The target is the molybdopterin synthase sulfur carrier subunit from Pseudomonadota.

Target sequence: MVSKLIEVSYFAVFREKAGRDSETFNTKSETVLDLFSEIEKIHGFGEPQGHCKVAINNDLVQWDAKIEDGDKVLFFPPVSGG

Starting minibinder sequence: PTPEELNLNPEDLREVEEMARLLRAFFRDAVERALSPESGLGPAEAAAAIEKARRIVRSIYRNYLRKLAAQR

Folding the sequences together gives this model.
């Protein structure tokens, strides 16, 4: 497993719970799902992954998509009140 | 492409509309944050942040529709 630096951006309820707009993770996670699980342990978003969307470098991907060093990951929480 | 150009069935159209709502909410949040006094951004910096967010949203939406069109 290879450590990666991933820039993660947070919006709406995720920003509120993380207390910041973005942060860089040094992670050995291989997929966006694994990364989301790691972040959940840190911030406790409480949003089921199945209700969310994820993008890597502005490209919407499935949750089994692999991340690579330098990727920019964006998590979309469920929309409520848009 | 636009959703109308794709001639989507009702379920796919609903999914596209949900995606559009999500991206509009994302852009609205980005604008609100850029214009917030807490951001510390001057007018030029706020405008740049808003433009960056607009490009991201448009890129995500365009890529999503392009992939959907290619699958048909």

Every structure and every effect on binding described here is computed by a predictive model, and none is measured.

Round 1 tries L22W, which is predicted to be neutral. In the binder's first helix, Leu22 rests against target Lys53 and Val79, and tryptophan keeps both partners while binder Ala25 also reaches Val79. There seems to be room for a large ring, but bulk alone brings no advantage. The starting design remains the running best.

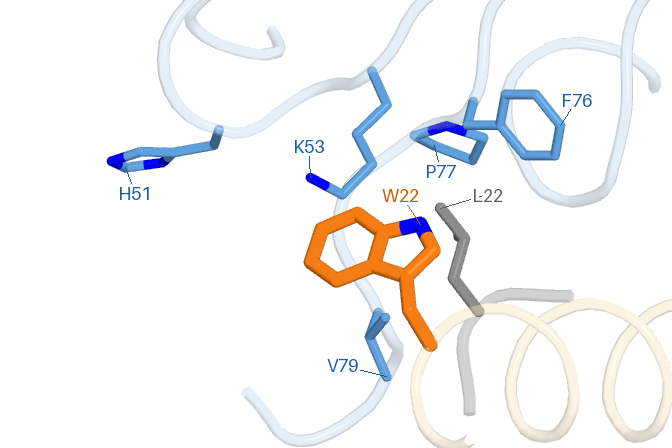
L22W, with the old side chain in gray, the new one in orange, and target His51, Lys53, Phe76, Pro77 and Val79 in blue. Dashes in these pictures mark polar contacts in a single prediction; only those that persist from model to model count as bonds in the text.

In round 2, M19I+I60Q ranks level with the running best and is not kept. Isoleucine at position 19, in the first helix, preserves methionine's packing against target Lys53 and Leu60. In the second helix, binder Ile60 touches target Asn58 and Leu60, whereas the more polar glutamine retains only Asn58. Binder Ala25 again meets target Val79.

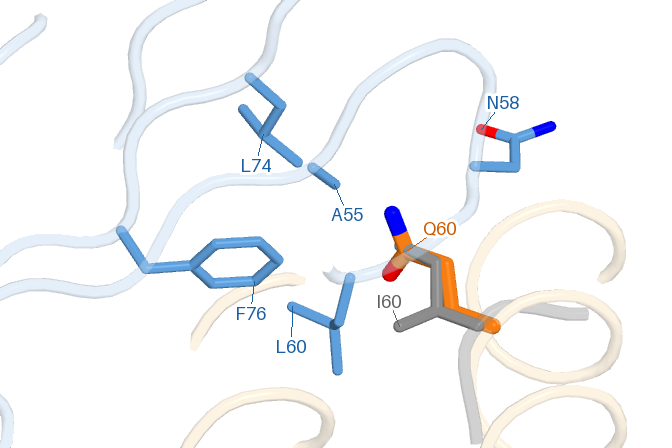
I60Q beside target Ala55, Asn58, Leu60, Leu74 and Phe76.

Round 3, F26V+R28Q, is computed to make little difference. Binder Phe26, in the first helix, lies on a hydrophobic patch formed by target Phe11, Leu74 and Phe76. The smaller valine loses Leu74 but holds both rings, which may be enough, and binder Asp29 gains contact with target Ala12. Neither arginine nor glutamine at binder position 28 engages the target consistently.

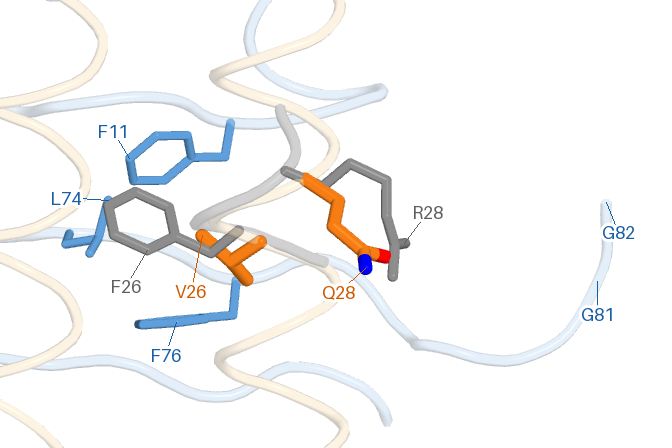
F26V+R28Q with target Phe11, Leu74, Phe76, Gly81 and Gly82.

I60E+K67Y, in round 4, scores far below the running best. Binder Ile60 normally sits against target Asn58 and Leu60, and binder Lys67, further along the second helix, forms a salt bridge with target Asp59. The variant cannot be placed reliably, so its contacts are unknown. A carboxylate near hydrophobic surface could be costly, as could losing the salt bridge, but the two effects cannot be separated.

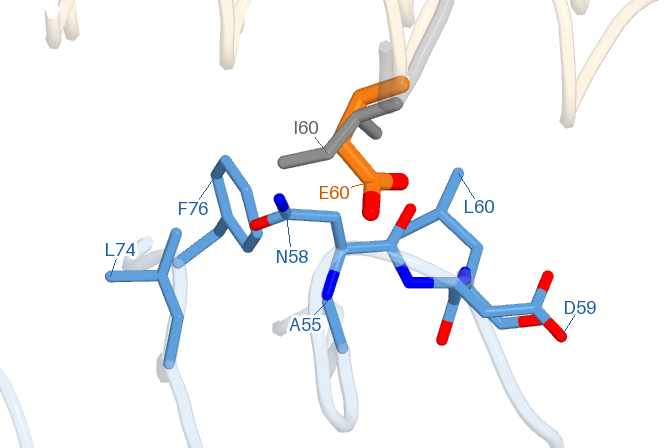
I60E laid onto the earlier design's pose, near target Asn58, Asp59, Leu60 and Phe76.

Round 5 brings L22F+N63D, predicted to be strongly deleterious. In the running best, binder Leu22 touches target Lys53 and Val79, while Asn63 in the binder's second helix hydrogen-bonds to the backbone of target Asn58. No dependable binding mode emerges for the variant. Aspartate lacks asparagine's hydrogen-bond donor and would put negative charge near target Asp59, a plausible cause, although the phenylalanine may also contribute.

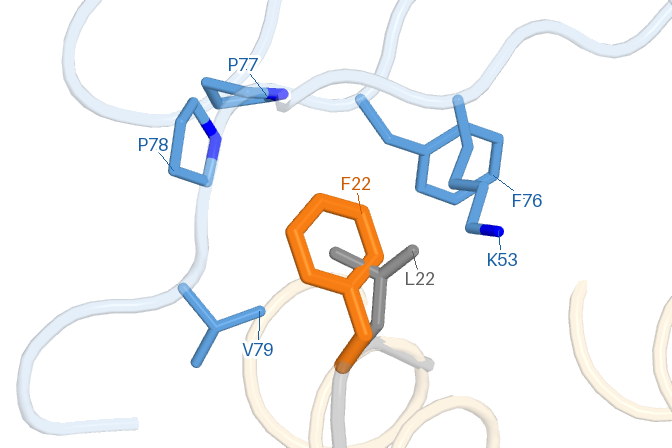
L22F superimposed on the earlier design's pose, with target Lys53, Phe76, Pro77, Pro78 and Val79.

In round 6, L22V+R33Y performs on a par with the running best in silico. Binder Val22 keeps target Lys53 but no longer reaches Val79. Binder Arg33, in the first helix, lies against target Arg15, bringing two positive charges together; tyrosine removes that pairing and contacts target Ala12, Arg15 and Glu16. Binder Lys67 also adds packing with target Asp59. Gains and losses may cancel, or each may be small.

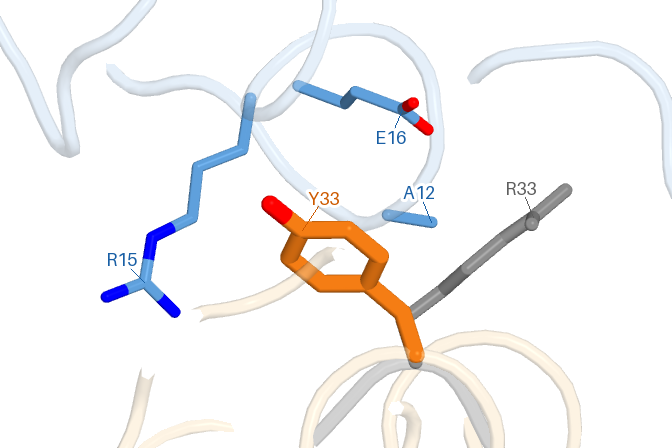
R33Y with target Ala12, Arg15 and Glu16, the old binder laid onto the new pose.

Round 7 tests R33D+I60F, which ranks worse. The mutations replace binder Arg33, next to target Arg15, and binder Ile60, next to target Asn58 and Leu60. Aspartate might be expected to complement Arg15, but the variant's placement is too uncertain to show this. The shorter side chain at 33, the bulkier one at 60, or both could be responsible.

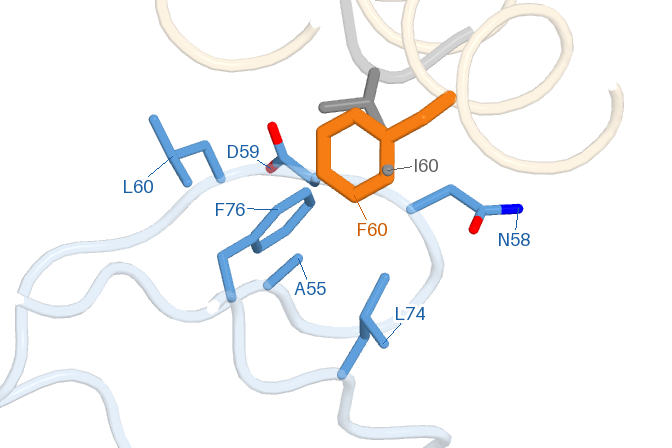
I60F among target Ala55, Asn58, Asp59, Leu60, Leu74 and Phe76.

Round 8 takes I60Q alone, and it underperforms badly in silico. Isoleucine's packing against target Asn58 and Leu60 gives way to a complex with no well-defined arrangement. This suggests a preference for a hydrophobic side chain, yet the same glutamine is tolerated alongside M19I in round 2. The preference apparently depends on the surrounding binder residues, in a way the contacts do not explain.

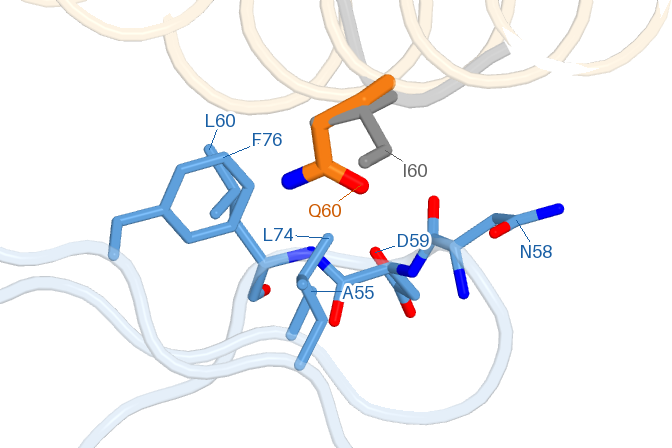
I60Q placed on the earlier design's pose, beside target Asn58, Asp59, Leu60 and Phe76.

R21K+D29T is predicted to be neutral in round 9. In the first helix, binder Arg21 only grazes target Val79, and lysine makes no lasting contact. Binder Asp29 gives up its salt bridge with target Arg15, leaving threonine to brush target Ala12 and Val79. Binder Ala25, Phe26 and Ala30 pick up target Val79, Lys53 and Phe11, respectively, while binder Leu22 loses Val79. The added packing may offset the missing charge pair.

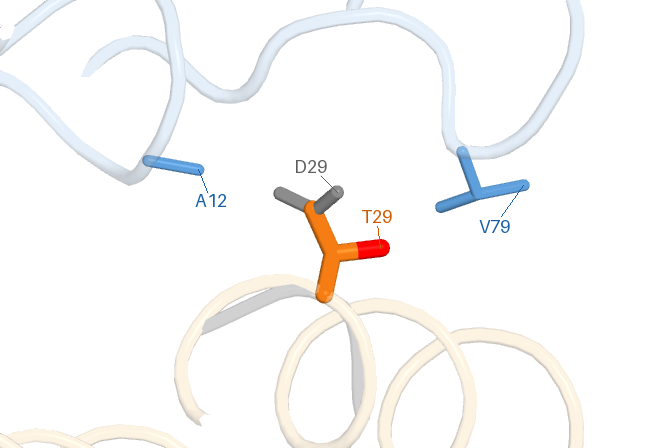
D29T near target Ala12 and Val79, with the old binder overlaid on the new pose.

Round 10, F26W, scores about the same as the running best. Tryptophan keeps target Phe11 and Phe76 and trades Leu74 for Pro77, while binder Ala25 gains target Val79. Together with the valine of round 3, this suggests that the patch accepts hydrophobic side chains of quite different sizes.

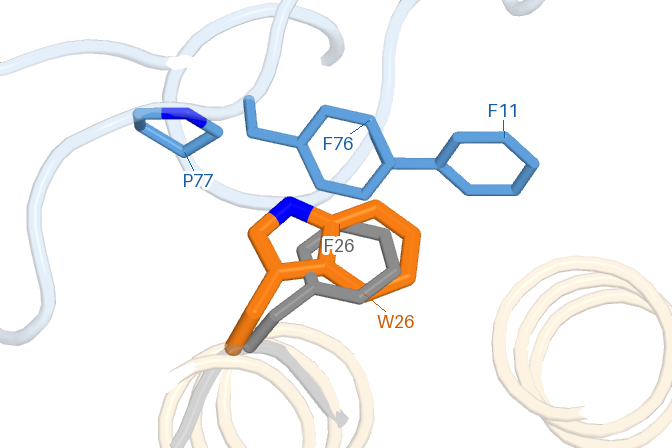
F26W against target Phe11, Phe76 and Pro77, the old binder superimposed on the new pose.

Round 11 isolates D29T, and the ranking is essentially unchanged. The salt bridge to target Arg15 is again replaced by glancing contact with target Ala12 and Val79, and binder Ala25 settles against Val79. The bridge seems to contribute little net benefit, as is common for charge pairs that compete with water.

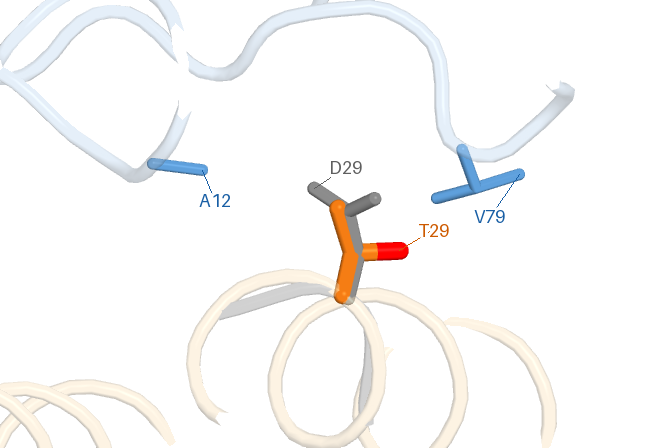
D29T with target Ala12 and Val79, the old binder aligned to the new pose.

In round 12, D29N is computed to be neutral. Asparagine keeps aspartate's shape without its charge, losing the bridge to target Arg15 and only skimming target Ala12, Pro78, Val79 and Ser80. Binder Phe26 and Ala30 gain target Lys53 and Phe11, respectively, and binder Lys52 forms a salt bridge with target Asp21, while binder Leu22 leaves Val79. The charge at position 29 again looks dispensable, and the running best is still the starting design.

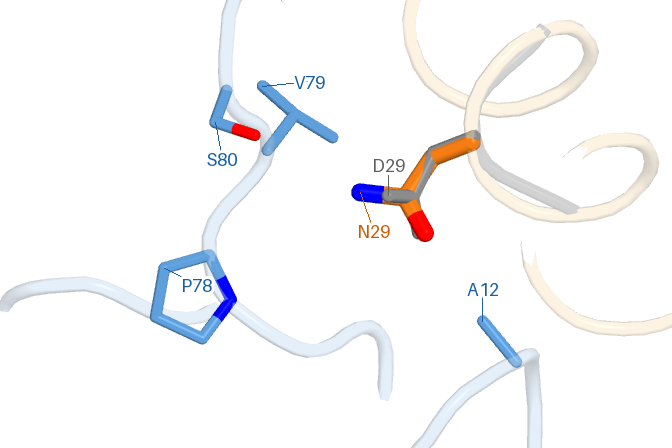
D29N beside target Ala12, Pro78, Val79 and Ser80, with the old binder laid onto the new pose.

Round 13 tries L22Y, which outperforms the running best in silico by a wide margin. Tyrosine retains leucine's contacts with target Lys53 and Val79, adds packing against target Phe76, and hydrogen-bonds to the backbone of target His51. Binder Asp29 also gains target Ala12. Since tryptophan is neutral here, the likely advantage is a ring that fills the site while holding a hydroxyl within reach of the target backbone. Phenylalanine would test that idea, but round 5 confounds it with N63D. L22Y is carried forward.

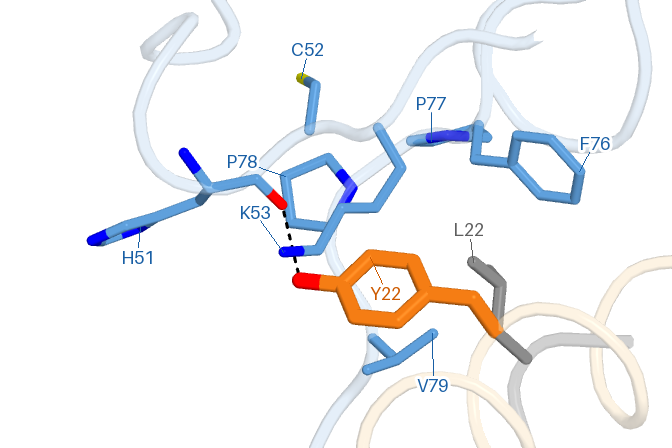
L22Y surrounded by target His51, Cys52, Lys53, Phe76 and Val79.

R33L, added in round 14, is computed to be highly unfavorable. In the new running best, binder Arg33 still lies against target Arg15 but also forms a salt bridge with target Asp21. Leucine touches only target Ala12, and the binder shifts. Its Tyr22 trades the backbone hydrogen bond with target His51 for one with Pro77, and both Tyr22 and Leu23 of the binder lose target Phe76. New contacts from binder Ala25 to target Val79 and binder Phe26 to target Pro77 apparently do not compensate. Arg33 may help orient the helix despite the neighboring positive charge, though tyrosine is tolerated there in the different background of round 6.

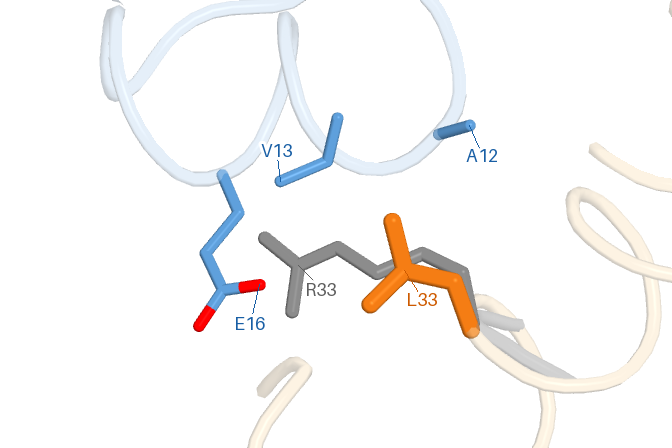
R33L near target Ala12, Val13 and Glu16, the old binder overlaid on the new pose.

Round 15, Y64F, ranks alongside the running best and is not kept. Both rings at this second-helix position lean on target Leu60. The hydroxyl of binder Tyr64 therefore seems to add little to the predicted interface.

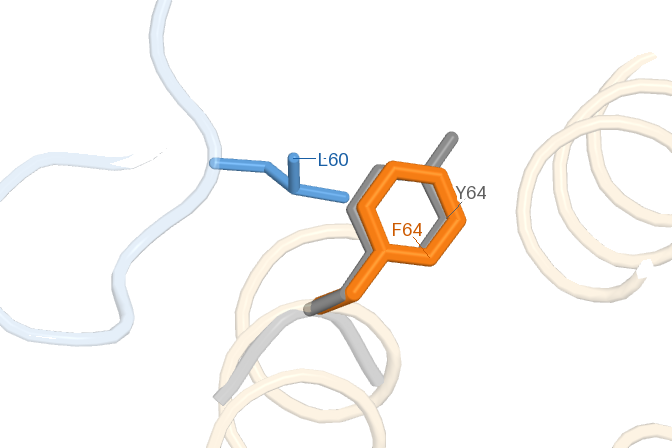
Y64F next to target Leu60.

In round 16, M19L+R66N is predicted to be beneficial. Binder Met19 touches target Lys53 and Leu60; leucine keeps only Leu60, and binder Glu18 now lies against Lys53. Position 66, in the second helix, has no persistent target contact before or after. Binder Ile60 loses target Leu60, and binder Lys67 loses its salt bridge with target Asp59. The less flexible leucine may fit better, but the contacts do not clearly explain the gain, and neither mutation is tested alone. Both join L22Y in the running best.

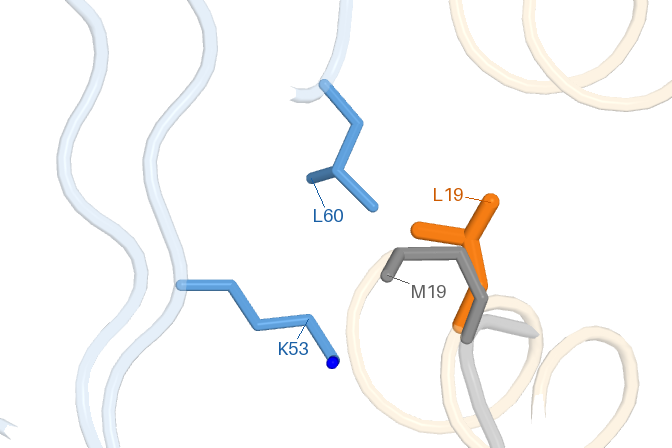
M19L with target Lys53 and Leu60.

Round 17 introduces F26K, which ranks far worse. Phenylalanine covers target Phe11, Leu74 and Phe76, whereas the lysine variant finds no convincing position on the target. Given the earlier tolerance of valine and tryptophan, the probable cost is burying a charge against this hydrophobic patch.

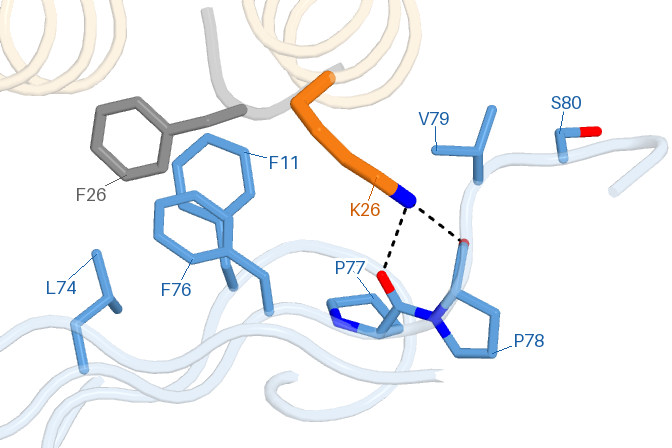
F26K with target Phe11, Leu74, Phe76 and the stretch from Pro77 to Ser80.

V57A+Y64L, in round 18, scores level with the running best and is not kept. Binder position 57, in the second helix, makes no regular contact as either valine or alanine. Leucine at position 64 gives up tyrosine's contact with target Leu60, suggesting that this packing is peripheral.

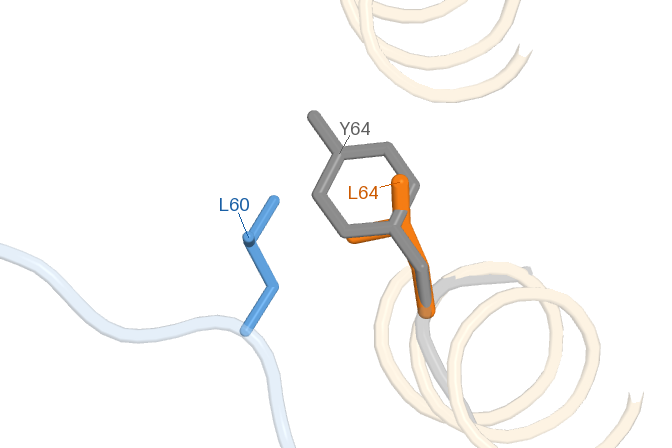
Y64L beside target Leu60.

The best design overall carries M19L+L22Y+R66N. It ranks far better than the start, and its interface is predicted with confidence.

Final sequence: PTPEELNLNPEDLREVEELARYLRAFFRDAVERALSPESGLGPAEAAAAIEKARRIVRSIYRNYLNKLAAQR

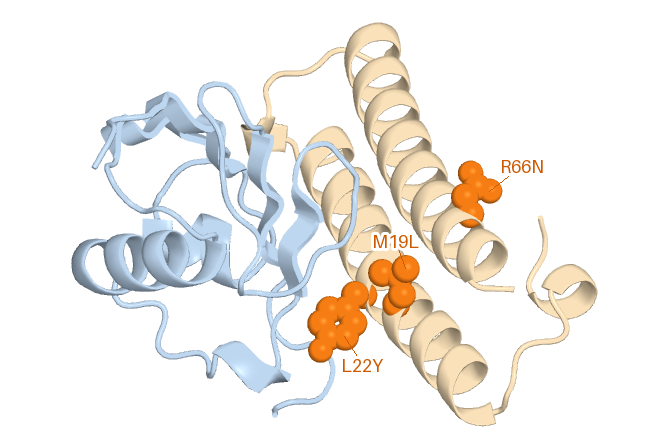
The whole final complex, with the target in pale blue, the binder in pale orange, and side chains that differ from the start as orange spheres.

The predictions favor a binder whose first helix covers the hydrophobic surface around target Phe76 and adds polar contacts at its edges. The clearest preference is for tyrosine at binder position 22, which in the final model contacts target Cys52, Lys53, Phe76 and Val79 and hydrogen-bonds to the His51 backbone. Position 26 calls for a hydrophobic side chain against target Phe11 and Phe76, with some latitude in size. Binder Leu23 also rests on Phe76, and binder Glu18 forms a salt bridge with target Lys53, though neither is varied. Binder Leu19, against target Leu60, is favored jointly with Asn66. With Tyr22 present, arginine at binder position 33, reaching target Asp21, is much preferred to leucine.

On the second helix, the predictions favor keeping binder Ile60, which ends up against target Asn58 and Phe76, and binder Asn63, which hydrogen-bonds to target Asp59 and the Asn58 backbone. Binder Lys67 bonds to the backbone of target Leu60 and is also safest retained, although the evidence for positions 63 and 67 comes only from paired mutations. The charge at binder position 29 and the ring at 64 appear optional. The changes to avoid, as modelled, are lysine at 26, leucine at 33 and, less certainly, a polar or charged side chain at 60 or an acid at 63.